The target is a DNA-binding helix-turn-helix protein from Bacteroidales: MGTEKINRLKIVLVEQGKTGKWLAGQLGKNEATISRWCSNTSQPSLEMLMKIAAILGISSKDLINNGINNETK

The starting design is an 86-residue minibinder: SEEAEAMFWYVIRNVLNNVKSPKTRKELKAYAKREPKKVLSMIESGEIDDLLPGGGGEDDDSDYDWQNPKNARKQAKIIIDFLKSQ

Here is the predicted structure of the unmutated complex.
């Protein structure tokens, strides 16, 4: 069983030219936590996801894979 | 709305991914595709608490513990309250 891709955090960071290190600094989190979110081996709380979306200037839906129509990895 | 639906699924998928039994996890995921609001209600009411491993950590700036039933119920309540506020 591979890691399910529930969030799009890595994809969005790449699109915006941002790094996990940069995001860790914005949130006051260590980089290891951001790395686990980006690889989908752990998932932020909904509140944290909304905070990240606000920092990135996007909607929370843009950080979430659409699971209803596709079992995205 | 599309945003509310995405957040709704985010919570459901994260909670159900942590259901201990692979058979039960698969059954609940299939049920959630048919009746997502019912599954959200089951999570919020604590009906599935015993199906989760019972995480050992509090939410203190490490990884959020989706395995902990108290956290799962809290996340479900956030979505329910969001839907009511619309």
């Amino acid at each position: 069983m591979g890691t399910e891709k529930i969030n799009r955090l890595k994809i969005v960071l790449v699109e915006q030219g941002k790094t996990g290190k940069w995001l860790a600094g914005q949130l006051g989190k260590n980089e290891a936590t951001i790395s686990r979110w980006c690889s989908n081996t752990s998932q932020p709380s909904l509140e944290m996801l909304m905070k990240i979306a606000a920092i990135l200037g996007i909607s929370s839906k843009d950080l979430i894979n659409n699971g209803i129509n596709n079992e995205t990895k | 709305s599309e945003e509310a639906e995405a957040m709704f699924w985010y919570v459901i998928r994260n909670v159900l991914n942590n259901v201990k039994s692979p058979k039960t996890r698969k059954e609940l995921k299939a049920y959630a595709k048919r009746e997502p609001k019912k599954v959200l209600s089951m999570i919020e009411s604590g009906e599935i608490d015993d199906l989760l491993p019972g995480g050992g950590g509090e939410d203190d700036d490490s990884d959020y513990d989706w395995q902990n039933p108290k956290n799962a119920r809290k996340q479900a309540k956030i979505i329910i309250d969001f839907l009511k506020s619309q």

The site has a hydrophobic patch, formed by target I6, L46, L49 and I64, beside a loop running from Q43 to S45. Charged target residues E4, K29, R36 and E47 lie around it. The binder meets this surface mainly with helix 1, helix 5 and an acidic loop. All structures and binding effects here are computed, and would need experiments to confirm them.

The first mutant combines R13M and Q75E. Binder R13, in helix 1, forms a salt bridge with target E4 and touches I6 and G67, while Q75, in helix 5, hydrogen-bonds to target E47 and the L46 backbone. Checked in silico, the pair looks like a wash, and the start remains the current lead. M13 only grazes the target, and E75 keeps just the backbone bond. The lost contacts may be dispensable, or offset by binder W9 reaching target N66.

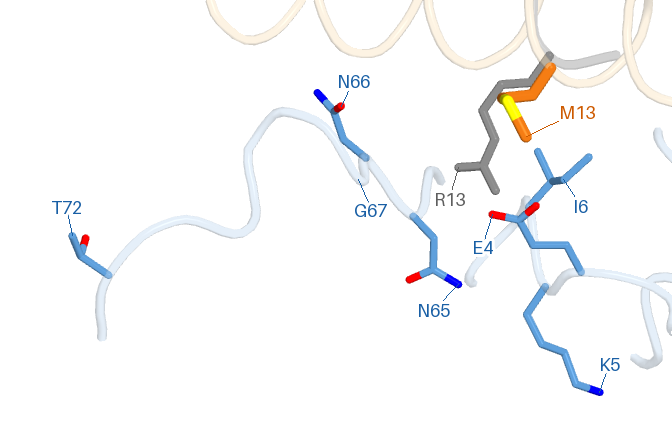
R13M near target E4, I6 and G67, with the old side chain gray, the new one orange and target residues blue. Dashes in these pictures mark polar contacts in a single prediction; only those that persist from model to model count as bonds in the text.

Next come E3Y and Y10I in helix 1. E3 brushes target S59 to K61, while Y10 rests against target I6, L46, L49 and I64 and hydrogen-bonds to the P44 backbone. Predicted binding is far down against the current lead. No reliable pose emerges, but isoleucine plausibly lacks the reach and hydroxyl this patch favors.

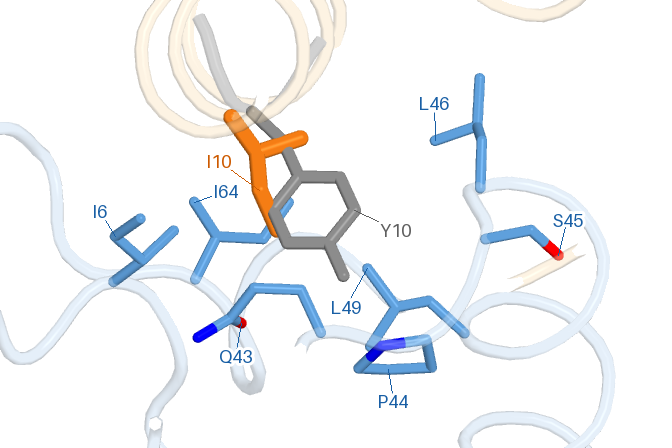
Y10I among target I6, P44, L46, L49 and I64.

N17Y and D63A replace a helix 1 hydrogen bond to target E4 and a loop residue that pairs with target R36 and touches S42. Following these edits, the modelled complex is about equally stable. Y17 leans on target E4, A63 makes little contact, and binder Q75 gains target S45. New packing may compensate for the lost polar bonds.

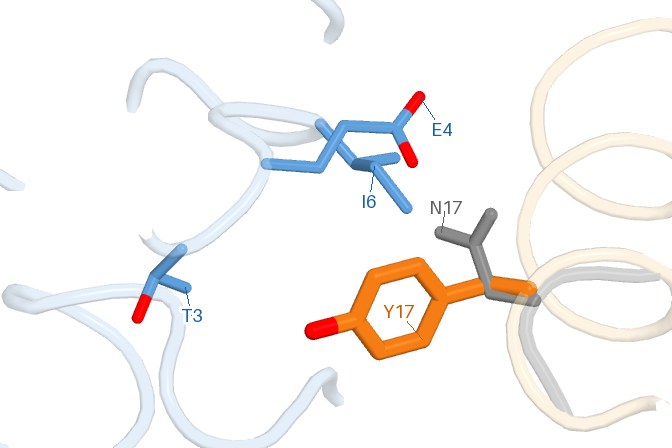
N17Y beside target T3, E4 and I6.

W9E and R13N alter the helix 1 tryptophan lying against target I68 and the arginine paired with target E4. This variant shows essentially unchanged predicted binding. E9 meets target N66 and hydrogen-bonds to the G67 backbone, while N13 has no lasting contact. Neither original side chain seems essential.

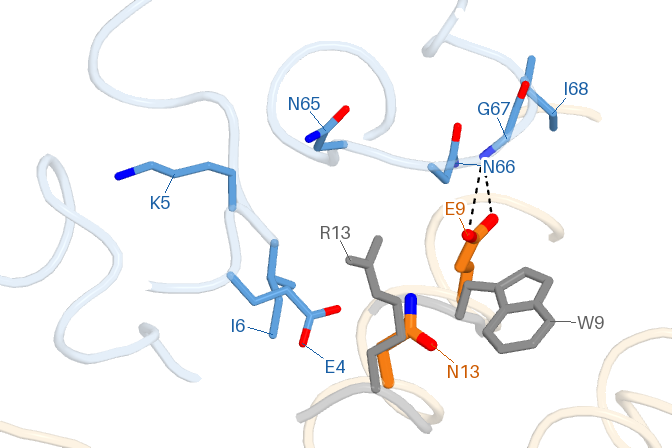
W9E and R13N near target E4, N66, G67 and I68.

Another mutant pairs E3I with Y10I, changing the light contact at target S59 to K61 and the ring on the hydrophobic patch. In silico, it looks like a large downgrade. Again the pose is uncertain. The shared Y10I is the likelier cause, though it is never tested alone.

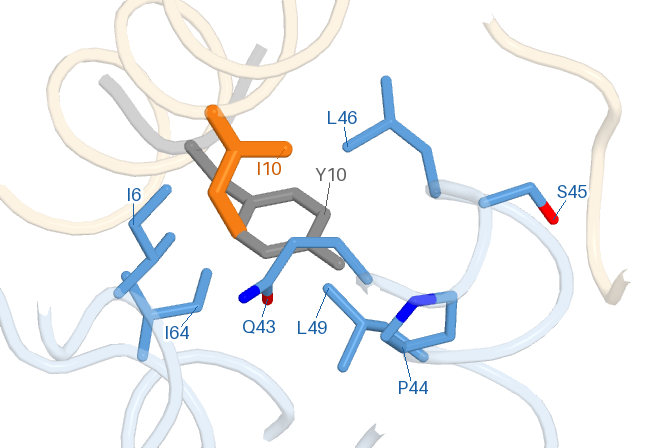
Y10I facing target I6, L46, L49 and I64.

W9D removes the tryptophan beside target I68, and D65Y replaces a loop aspartate with no steady partner. Predicted binding is up, and this mutant becomes the current lead. D9 only skims target N65 and G67, but Y65 settles against target S45 and binder D61 reaches target T33. A better seated loop may explain the gain, although the two edits cannot be separated. Both carry forward.

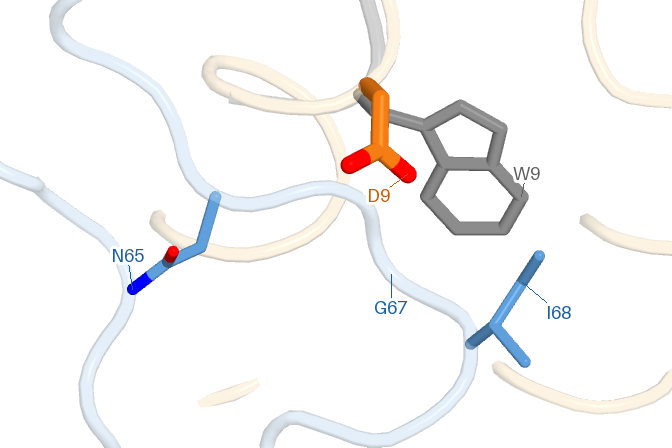
W9D near target N65, G67 and I68.

Now consider D60K and I78V. Loop residue D60 pairs with target K29 and touches M48, and I78 in helix 5 lies against target E47. Following the edits, the complex is predicted to be less stable. Both new residues make only faint contact, though binder D63 gains a hydrogen bond to target S42. Placing a positive charge near a lysine could be costly, as could shortening the isoleucine.

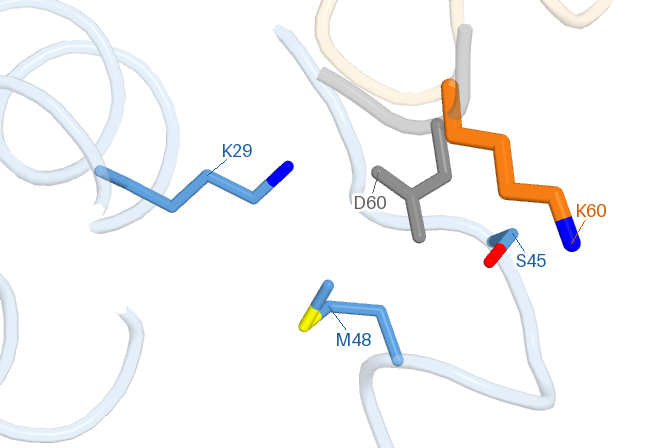
D60K with target K29, S45 and M48.

Y10V and Q75Y change the ring on the hydrophobic patch and the glutamine bonded to target L46 and E47. The variant shows much poorer computed binding. V10 reaches only target I64, while Y75 contacts L46 and still bonds to E47. Binder W66 loses its bond to target Q43, and binder D61 and I78 also lose contacts. An underfilled patch probably loosens the wider interface.

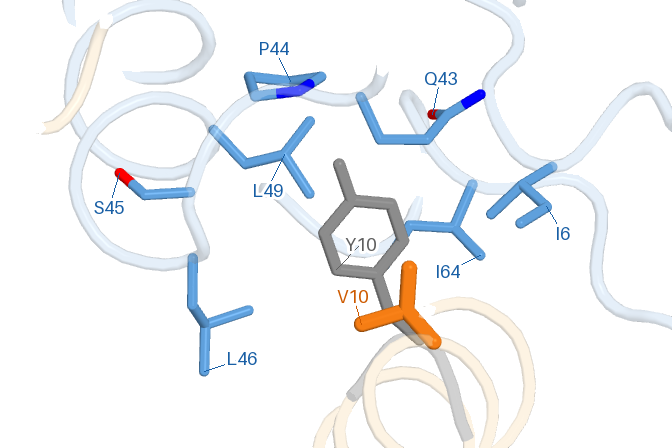
Y10V amid target I6, P44, L46 and I64.

Y10S and I78T put small polar residues at the positions facing the patch and target E47. Checked in silico, this looks like a downgrade. S10 retains only target I64, T78 scarcely reaches E47, and the binder loop sheds contacts with target T33 and S45. Loss of the ring again fits, though the contacts do not explain why this mutant suffers less than the valine one.

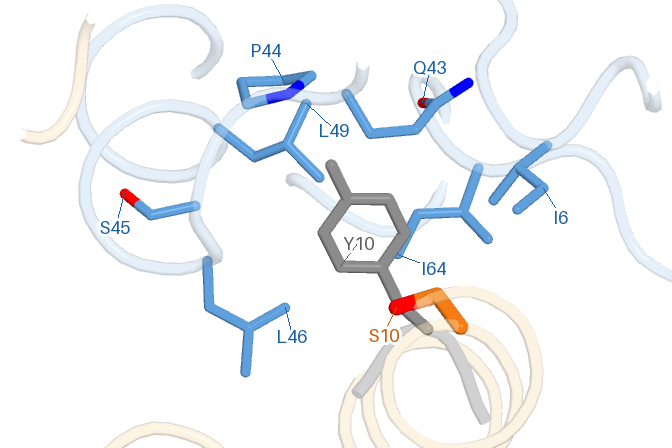
Y10S with target I6, L46, L49 and I64.

R13L and D63Q neutralize the partners of target E4 and R36; in this lead, R13 also bonds to the target N65 backbone. Predicted binding is roughly flat. L13 lies against target I6, Q63 stays against R36, and the binder D61 backbone picks up a bond to R36. These contacts appear to substitute adequately for the salt bridges.

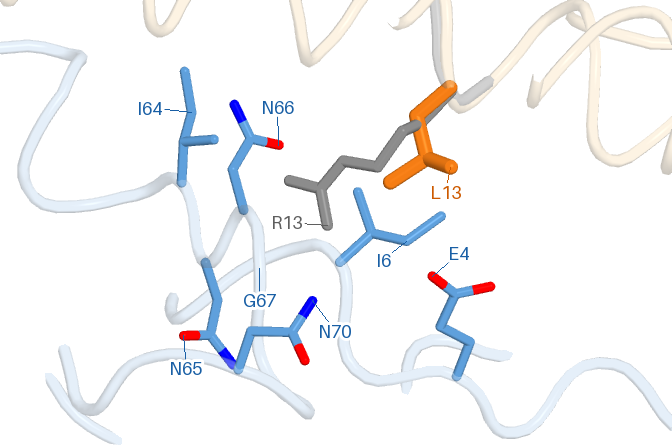
R13L near target E4, I6 and N65.

Y65H and W66R edit adjacent loop aromatics. Both touch target S45, and W66 also rests on target Q43 and hydrogen-bonds to the Q43 and P44 backbone. Following the edits, the modelled complex is far less stable. The pose shifts: R66 has no steady contact, H65 moves to target S42, binder Y64 takes over at Q43, and binder D63 loses R36. The tryptophan probably holds the loop in register, though Y65H may contribute.

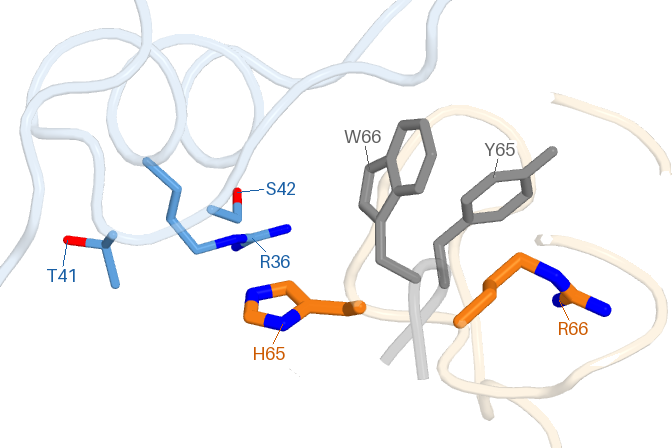
Y65H and W66R near target R36, T41 and S42, with the old binder laid onto the new pose.

E3Q and Q75H alter hydrogen-bonding residues, E3 to target S60 and Q75 to target L46 and E47. The variant shows poorer predicted binding. Q3 hardly engages, and H75 holds target L46 but loses E47. Since the Q75E mutant tolerates losing that bond, the missing charge at position 3 or the histidine's shape may be responsible.

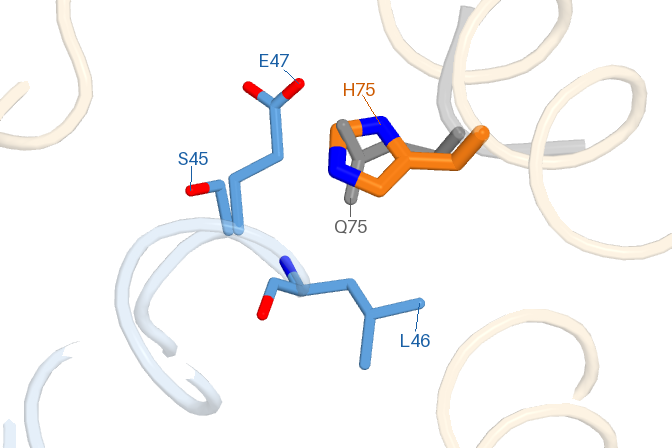
Q75H beside target S45, L46 and E47.

R13M and N17D change two partners of target E4, with R13 also bonded to the N65 backbone. In silico, the result looks like a step down. M13 contacts target I6 and G67, D17 only brushes I6, and neither bonds to E4. R13M is tolerated in the first mutant, so suspicion falls on an aspartate near target E4, or on losing both bonds together.

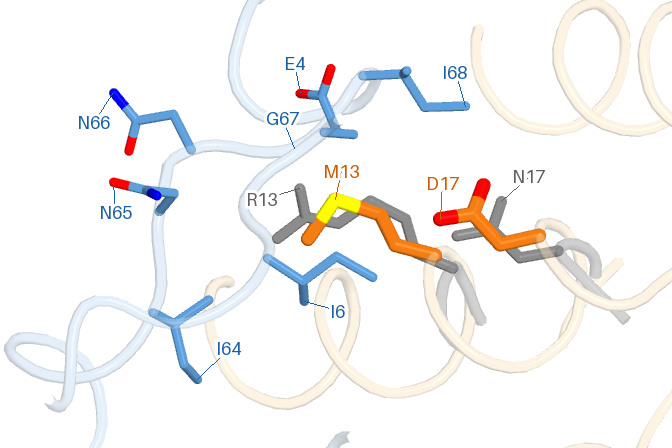
R13M and N17D near target E4, I6 and G67.

F8A trims a helix 1 residue with no steady target contact, and I79V shortens a helix 5 residue touching target L46. Predicted binding is up, and both edits carry forward in the new current lead. A8 remains out of contact and V79 only grazes L46, so the contacts do not explain the gain.

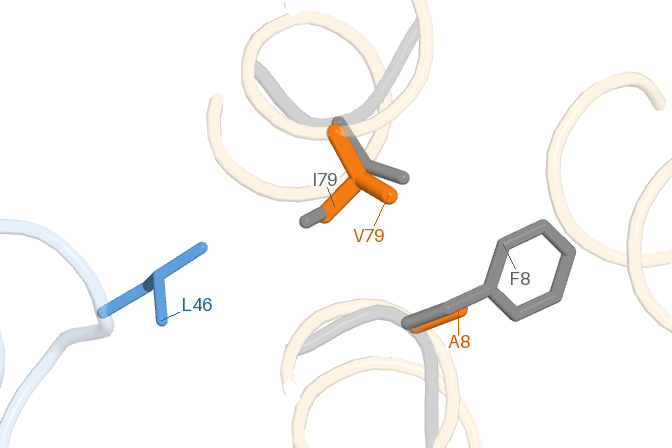
F8A and I79V with target L46.

A6S changes a helix 1 alanine against target K61, and Y65R replaces the ring on target S45. The complex is predicted to be about as stable as before. S6 adds target I64 and a hydrogen bond to N66. R65 disengages and binder E3, D60 and D61 lose contacts, but binder Y64 covers S45. Gains and losses seem to cancel.

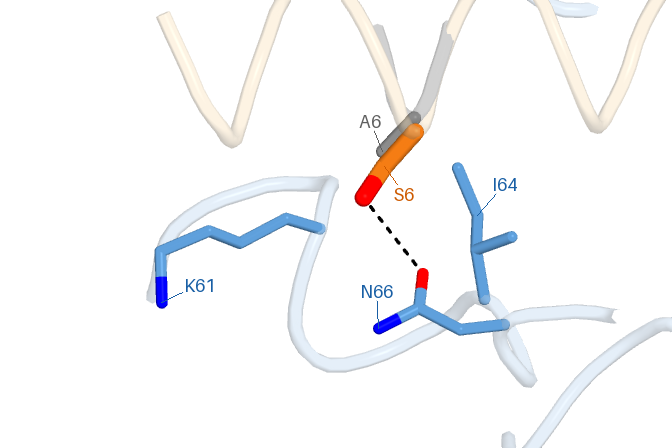
A6S among target K61, I64 and N66.

E2D and E5R sit early in helix 1, where E2 skims target K61 and E5 has no regular partner. This variant shows practically unchanged computed binding. The new residues are just as detached, suggesting that both positions are peripheral.

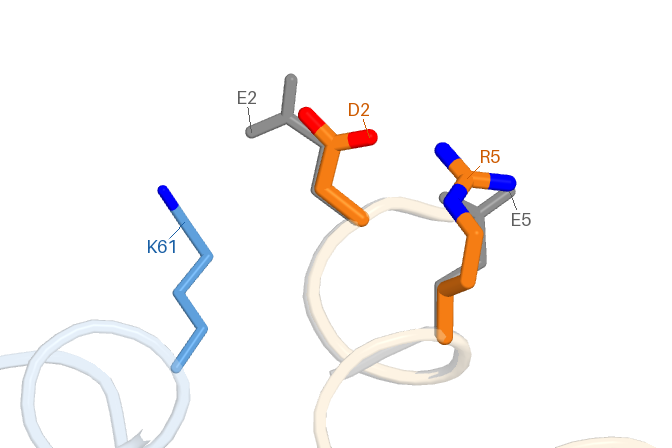
E2D and E5R with target K61.

D60E and D61E lengthen two loop aspartates paired with target K29, of which D61 also touches T33. Checked in silico, they look like a wash, and the current lead stands. Both salt bridges go and E60 approaches the like-charged target E47, but E61 stays against K29 and hydrogen-bonds to T33, which may compensate.

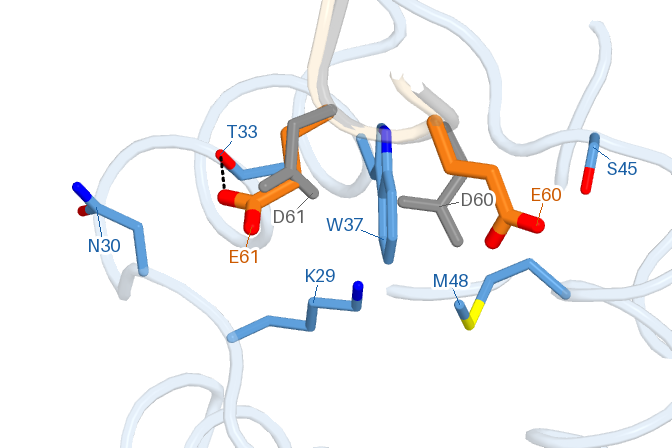
D60E and D61E near target K29, T33 and M48.

The best design overall carries F8A, W9D, D65Y and I79V, and is predicted to bind far better than the start: SEEAEAMADYVIRNVLNNVKSPKTRKELKAYAKREPKKVLSMIESGEIDDLLPGGGGEDDDSDYYWQNPKNARKQAKIVIDFLKSQ

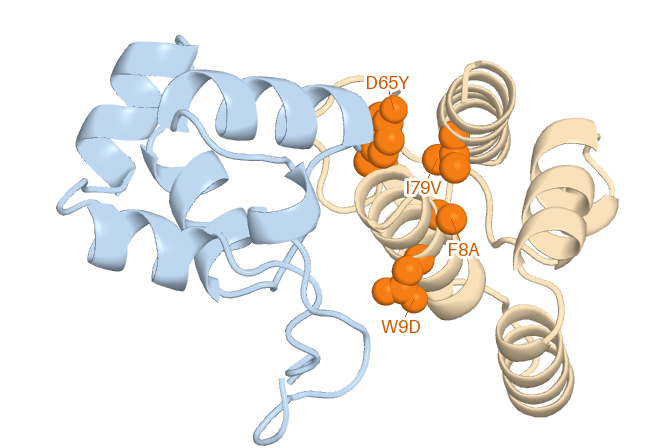
The final complex, with the target pale blue, the binder pale orange and side chains that differ from the start as orange spheres.

For this target, the predictions favor two aromatic anchors on the binder. Y10 spans the hydrophobic patch and bonds to the target P44 backbone, while W66 grips the target loop from Q43 to S45. Every mutant that shrinks the first or puts arginine at the second fares worse, although each also carries another edit.

Around these anchors, the predictions favor keeping binder E3 near target S60, an acid at position 60 near target K29, and Q75 and I78 beside target E47. They also favor D9 with Y65, and A8 with V79, as pairs. Binder positions 2, 5, 13 and 63 are more forgiving, and individual salt bridges often appear replaceable. Beyond protecting the anchors, the computed results advise against lysine at 60, smaller side chains at 78, and aspartate at 17 when R13 is also removed.